# Substitutions in a minibinder against a YecA family protein

The target is a YecA family protein from Pseudomonas.

Target sequence: MAYNISNDALTDEQLDYVEEILGQYASETSIGSISELDGFFAAIVSGPQAIAFDDWYAALWGGPDQLPVFKDDKQFQKFFDLLIQHMNQLAMLLEEDFENFAPIFNLFDDEEVVSVEDWCYGYERGVVVGGSWLDMPDQEQDLLALITLHTQGVDLLKRDGSGEELDAEEAMEMIQMAAIRLHQYWFERRPSNTPAIAETKTGRNDPCPCGSGKKFKQCCLH

Starting binder sequence: SIQEIIEALQAILKTLQKLIKKALMENAPDEVLHALVEQYQQAYAALLEAIEESGGKFKKRKR

Predicted complex (target, then binder):
């Protein structure tokens, strides 16, 4: 797996930690929830080519000029390791075990209400980073539309389909199936031995991505 | 009424959700899936407009 990091599912405590860090360094342009991050990584690992850490990490925060300065290198290292572990798990699921792939959606009101917006926003952000998705045939563009439709401000869905909202279960299933099929489309078209996750472009002597100003090898590279 | 329009659009969208799911599960021909998705997008846009016109709230999204 990438960076010699596990592909095990993150525990609830690990997901909470990641979301805490996203919140600690949040900005108007950053990914702000686990749901958005999950959708983002689903697209990053699914696209036409492997995306380097430097590119998707900048996009996570909203651009290379929006990178946070972490308070210490241990905080960044743990955050980085958990991000990579989650990406590794998604890549394994989508490539080898797609029946167990399940988007992490936001749930409210004792899990009665679902919001798919964050996941779909994250996925769209990942598509933009990946490039080349606009060249897909009509069918794959239709699959993408099933996800990006939800970036237009539809607020909340109810699981029982009552009331004025769309059926949450159907929306969740359509998004899930679309994401699986989009991954399959690109996976079949990647050159043999292309990894889902690219290694970092940041050299050992380059400034550390944590923002400390230290060299990567002296701060967070291990 | 606007409320009757909203309810009709919701019913249409729920039906299209089921048809699209079936089309995906059965690997339907590209033309069939495209027609369903196009109708879904149109009905979805109409529903959002009807909700907005009725004075109802739906949450913003952010980039």

Every structure and every gain or loss in binding described here is a computed prediction, unconfirmed by measurement.

1. The binder's Leu24 touches the target's Met177 and hydrogen-bonds through its backbone to Arg181, while its Leu48 rests against target Val154. What does L24F+L48H do? The modelled interface deteriorates sharply, and the starting design is kept. The mutant has no reliable placement on the target. A bulky ring at 24 or a more polar one at 48 may fit poorly where leucine sat.

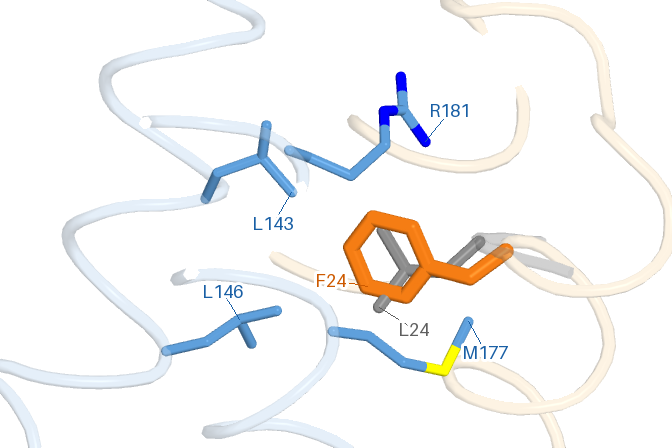
L24F with target Leu143, Leu146, Met177 and Arg181; the old side chain is gray, the new one orange and the target's residues blue. Only one of the repeated predictions is pictured each time, with dashes for its possible hydrogen bonds; the text goes by what most predictions agree on, which may be fewer bonds.

2. How does Q10M+I20K fare, given that binder Gln10 hydrogen-bonds to the backbone of target Glu164, and binder Ile20 lies against target Leu146 and Met174? The pair is predicted to destabilize the complex greatly and is dropped. No dependable binding geometry emerges. Burying lysine's charge among nonpolar side chains is a likely cost, though Q10M may contribute.

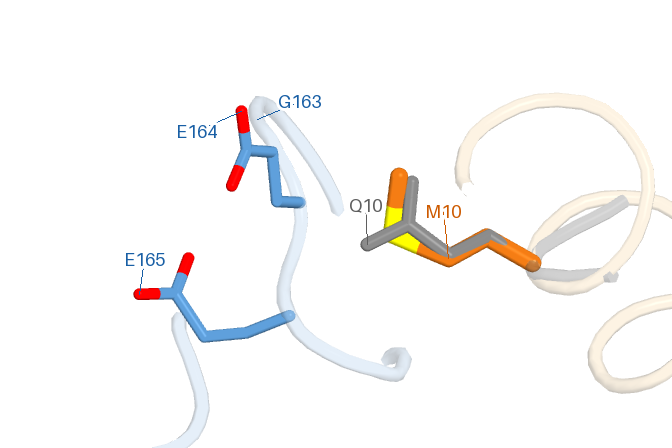
Q10M, overlaid on the earlier design's pose, with target Gly163, Glu164 and Glu165.

3. Binder Tyr40 contacts the target's Leu149 and Met174, and binder Leu24 its Met177. What follows from L24T+Y40H? The modelled interface is far poorer, so neither substitution is kept. The mutant's position is uncertain, but both new side chains are smaller and fairly polar, and probably cover this hydrophobic surface less well.

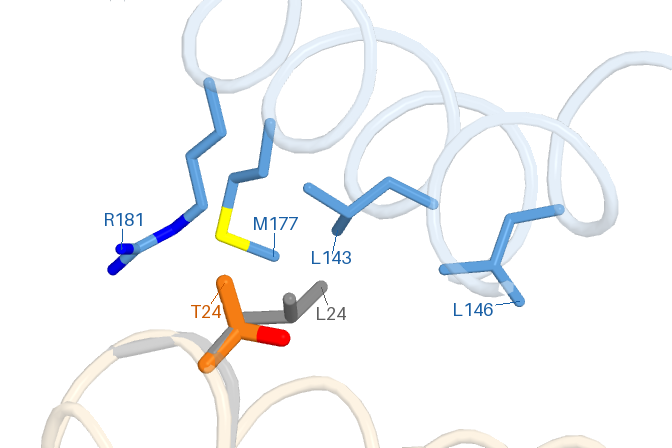
L24T, overlaid on the earlier design's pose, with target Leu143, Leu146, Met177 and Arg181.

4. Binder Gln17 lies against target Glu170 and Met174, and binder His34 hydrogen-bonds to target Asp142. Does Q17K+H34T help or hurt? A large destabilization is predicted, and the starting design stays. The model cannot place this mutant with confidence. Threonine may be too short to reach Asp142, and lysine, although complementary to Glu170, may sit badly beside Met174.

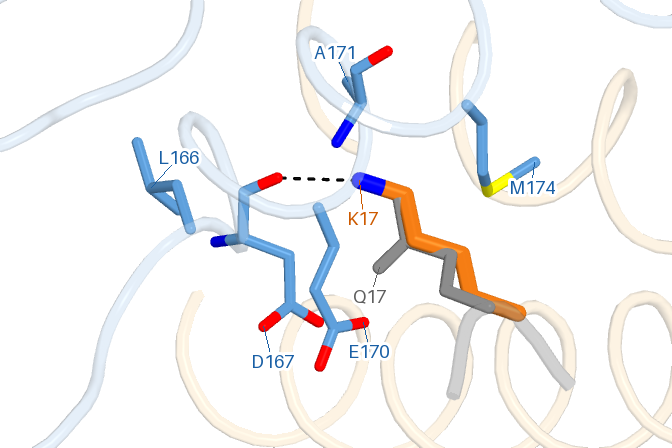
Q17K with target Leu166, Asp167, Glu170, Ala171 and Met174.

5. What about L13G+V37F, where binder Leu13 touches target Leu166, and binder Val37 sits against target Asp142 and Leu146? The modelled interface deteriorates severely, and the mutant is set aside with no trustworthy contacts to inspect. Glycine removes a nonpolar side chain and tends to loosen a helix, while phenylalanine may overfill the space valine occupied. Either could be responsible.

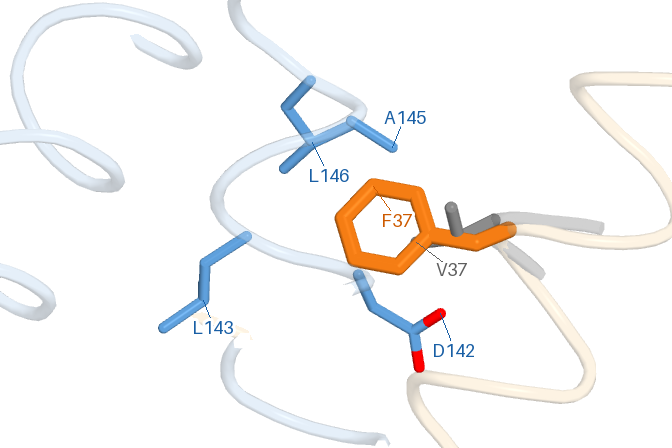
V37F, overlaid on the earlier design's pose, with target Asp142, Leu143, Ala145 and Leu146.

6. H34N+L48H replaces the histidine bonded to target Asp142 and the leucine touching target Val154. How does the complex respond? It is predicted to be much less stable, so the pair is discarded. No clear docking arrangement appears. Asparagine can form hydrogen bonds but may lack histidine's reach. Alternatively, L48H, shared with the first mutant, could account for both results.

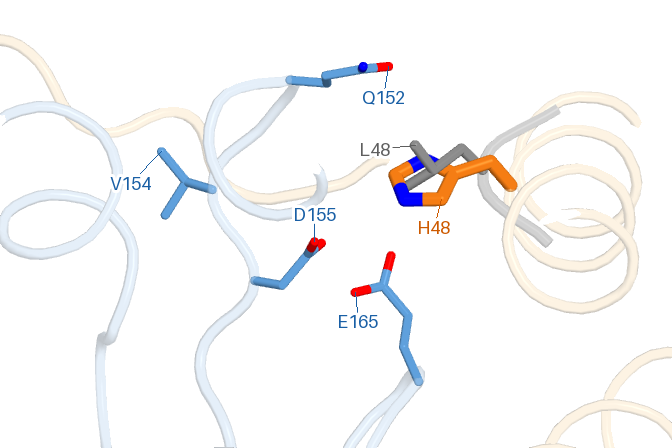
L48H with target Gln152, Val154, Asp155 and Glu165.

7. Binder Lys18 only grazes target Glu170, and binder Asp30 rests against target Gln139. What comes of K18N+D30L? The modelled interface deteriorates, though less than in the preceding mutants, and the starting design is retained. Placement is again unreliable. Losing a positive charge near Glu170 could matter, as could setting an oily leucine beside polar Gln139.

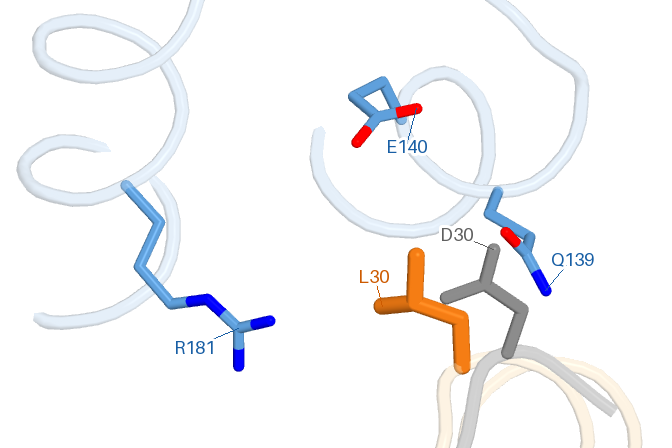
D30L with target Gln139, Glu140 and Arg181.

8. Binder Met25 brushes target Met177, and binder Leu33 contacts target Gln139. What happens when M25W+L33Y makes both aromatic? The substitutions are predicted to destabilize the complex strongly and are not carried forward. Without a credible bound structure, crowding by the larger rings is only a guess.

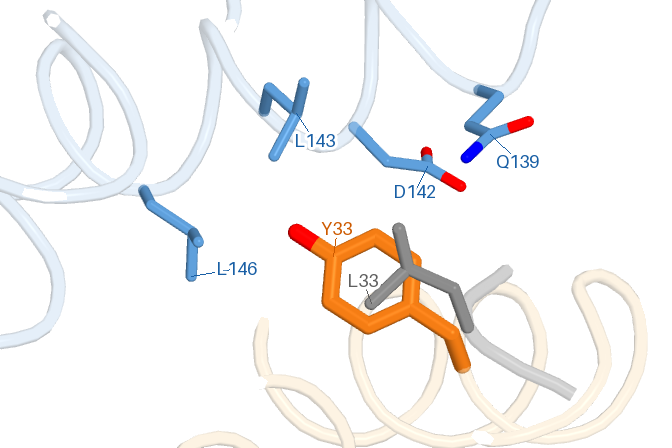
L33Y with target Gln139, Asp142, Leu143 and Leu146.

9. Binder Gln10 touches target Glu164 and hydrogen-bonds to its backbone. What does Q10K do alone? The modelled interface improves, and this mutant becomes the best design so far. Lys10 forms salt bridges with target Asp160 and Glu165, hydrogen-bonds to Ser162 and touches Leu166. The binder also shifts: its Asn27 now hydrogen-bonds to target Arg181 and its Tyr44 to the backbone of target Gln152, while its Leu48 leaves target Val154. A long, positive side chain probably suits this acidic stretch, although the repositioning may supply part of the gain.

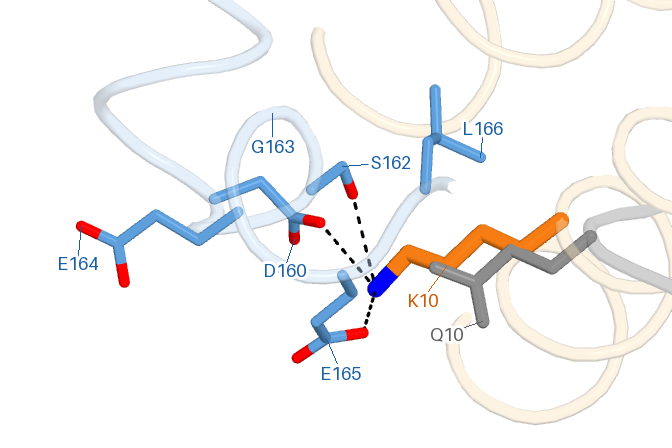
Q10K with target Asp160, Ser162, Glu164, Glu165 and Leu166.

10. With Lys10 in place, binder Ile20 still meets target Leu146 and Met174, and binder Asp30 hydrogen-bonds to target Gln139. What is the effect of I20V+D30S? The pair is predicted to stabilize the complex, and both substitutions are kept. Val20 holds the same partners, while Ser30 touches Gln139 without the hydrogen bond. Binder Leu24 now reaches Leu146 and Met174, and binder Tyr40 reaches Leu146, though binder Lys21 loses touch with target Met177. The smaller valine may let its neighbors settle closer, but its share cannot be separated from serine's.

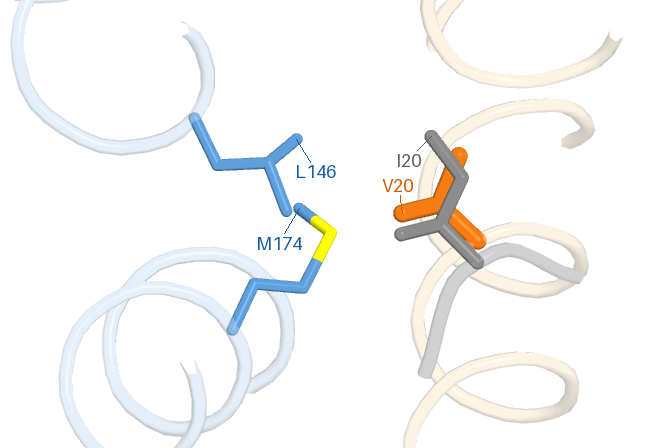
I20V with target Leu146 and Met174.

11. Tyr40, in the binder's second helix, now spans target Leu146, Leu149 and Met174. How does Y40P fare? The modelled interface deteriorates drastically, and tyrosine stays. The mutant finds no convincing position on the target. Proline probably does harm both by removing a broad ring from the hydrophobic patch and by interrupting the helix's backbone hydrogen bonding.

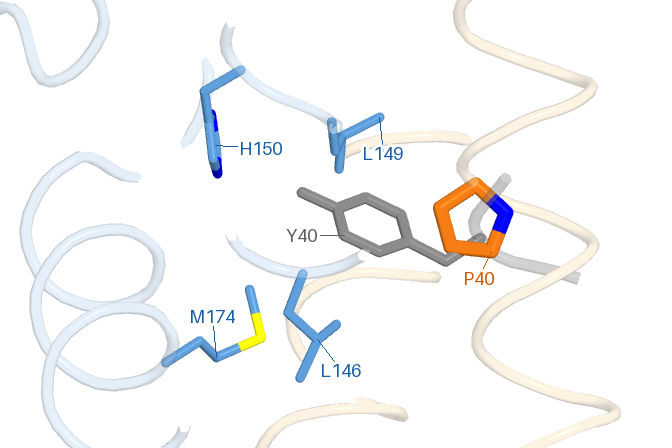
Y40P with target Leu146, Leu149, His150 and Met174.

12. Binder Leu13 contacts target Leu166, and binder Lys21 forms salt bridges with target Glu170 and Glu173. Where does L13K+K21E lead? The predicted complex is far less stable, and the mutant is rejected. Lys13 has no lasting partner, and Glu21 sits near the like charge of Glu173. The binder shifts, and its Lys10 loses the salt bridge to target Glu165. New bridges from binder Arg61 to target Glu117 and from binder Arg63 to target Glu36 do not compensate. Repulsion and lost nonpolar contact are both plausible causes.

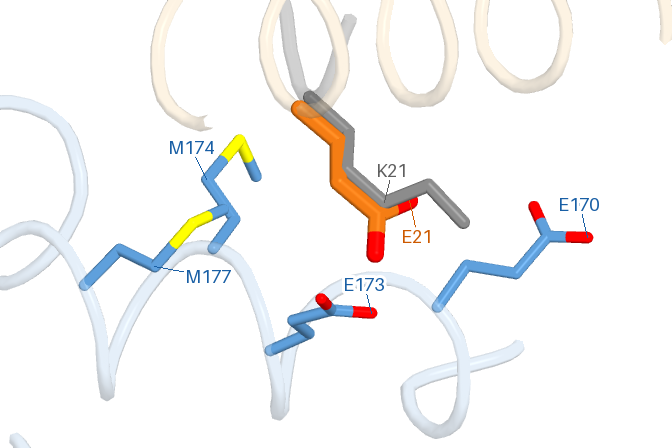
K21E with target Glu170, Glu173, Met174 and Met177.

13. In the best design so far, Arg61 lies in the binder's tail and makes no persistent contact with the target. What does reversing its charge with R61D do? The modelled interface is essentially unchanged, and arginine is retained. Asp61 finds no steady partner either, which probably explains why the charge matters little here.

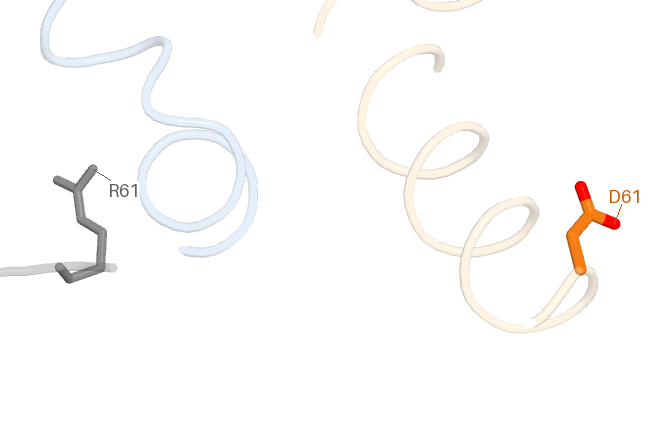
R61D, with the earlier binder overlaid on the new pose and no target residue near enough to draw.

14. Binder Ile51 touches target Leu156 and Asp160, while binder Phe58 has no regular partner. What does I51W+F58Y bring? Predicted stability stays about level, so the pair is not adopted. The binder moves, setting Trp51 against target Val154 and Asp160, Tyr58 against target Gly153 and Val154, and its own Leu47 against target Leu156. These contacts may simply trade one arrangement for an equivalent one.

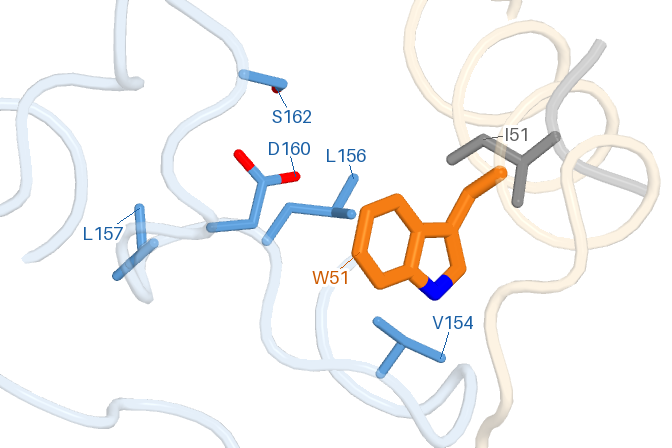
I51W with target Val154, Leu156, Leu157, Asp160 and Ser162.

15. Binder Leu13 lies against target Leu166, and binder Ser30 against target Gln139. How does L13I+S30P turn out? The modelled interface improves, making this mutant the best design so far. Ile13 and Pro30 keep the same partners, and binder Lys21 regains contact with target Met177, so the contacts explain little. Position 30 is at the start of the second helix, where proline's rigidity can help, unlike at mid-helix position 40. Isoleucine might also fit Leu166 better, and neither substitution can be credited alone.

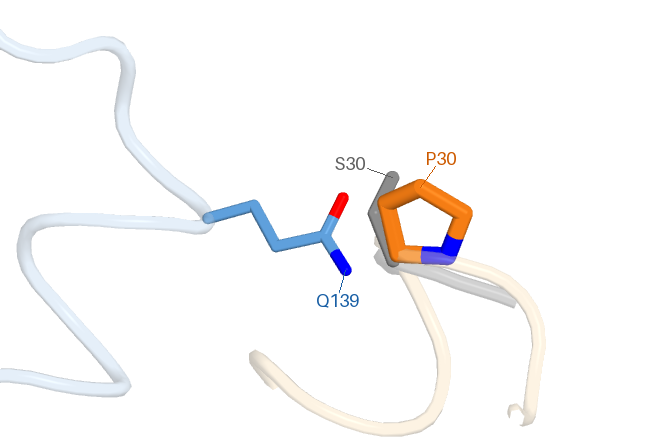
S30P with target Gln139.

16. Binder Lys21 now touches target Met177 as well as forming salt bridges with Glu170 and Glu173. What happens with K21H? The complex is predicted to be about as stable as before, and lysine stays. His21 contacts target Glu170, Glu173 and Met174 and hydrogen-bonds to Glu173, while binder Tyr44 gains contact with target Gln152. These interactions seem to make up for the lost salt bridges, suggesting that a positive charge is not essential here.

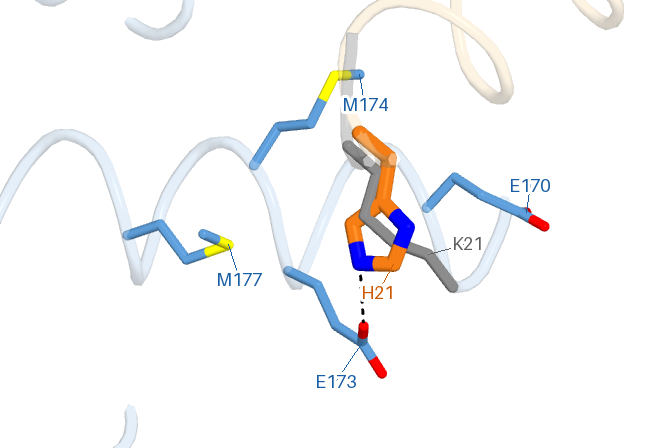
K21H with target Glu170, Glu173, Met174 and Met177.

17. Binder Met25 rests against target Met177. How does M25E affect the complex? The modelled interface neither improves nor deteriorates appreciably, and methionine is kept. Glu25 still touches Met177, despite lying near the like charge of target Glu173. Other contacts reshuffle: for example, binder Lys14 gains a hydrogen bond to the backbone of target Glu165, while binder Gln17 loses its bond to the backbone of target Leu166. Position 25 may be exposed enough for water to soften the repulsion.

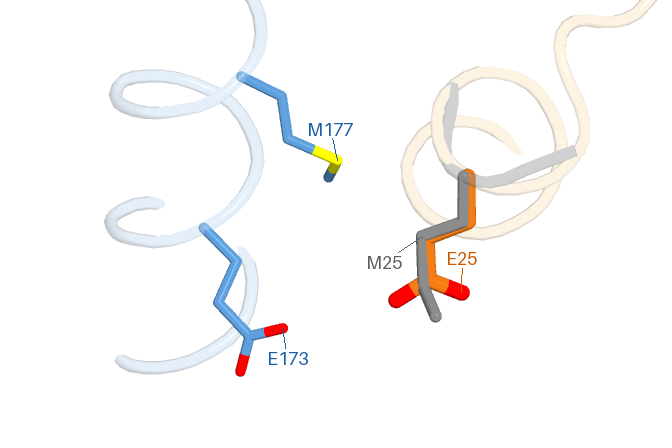
M25E with target Glu173 and Met177.

The best design overall is mutant 15, which carries Q10K+L13I+I20V+D30P relative to the start. Its interface is modelled with confidence and is predicted to be far better than the starting one.

Final binder sequence: SIQEIIEALKAIIKTLQKLVKKALMENAPPEVLHALVEQYQQAYAALLEAIEESGGKFKKRKR

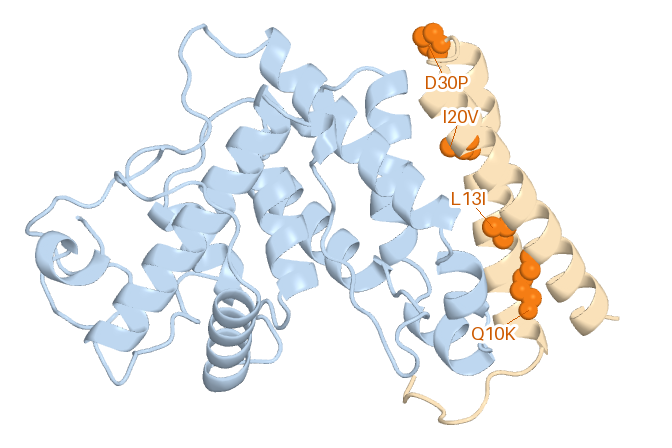
The whole final complex, with the target pale blue, the binder pale orange and the side chains that differ from the start as orange spheres.

For this target, the predictions favor a binder whose two helices cover the hydrophobic patch of Leu146, Leu149, Met174 and Met177. The binder's Val20, Leu24 and Val37 supply modestly sized aliphatic side chains, and its Tyr40 a broad ring. Binder position 13 adds leucine or isoleucine against target Leu166.

Around that center, the predictions favor partners for the target's acidic residues. Lysine at binder position 10, facing target Glu165, is the only gain traced to a single substitution. Position 21 takes lysine or histidine beside target Glu170 and Glu173, and binder His34 hydrogen-bonds to target Asp142. Compact serine or proline at position 30 accompanies improvement next to target Gln139. Binder positions 51, 58 and 61 tolerate the substitutions tried, and position 25 accepts glutamate.

The clearest thing to avoid is proline at binder position 40, in the middle of a helix. The predictions also disfavor mutants with lysine at nonpolar positions 13 or 20, glycine at 13, glutamate at 21, larger rings at 24, 25, 33 or 37, or smaller polar residues at 24, 34 or 40. Those substitutions all come in pairs, so each warning is less certain on its own.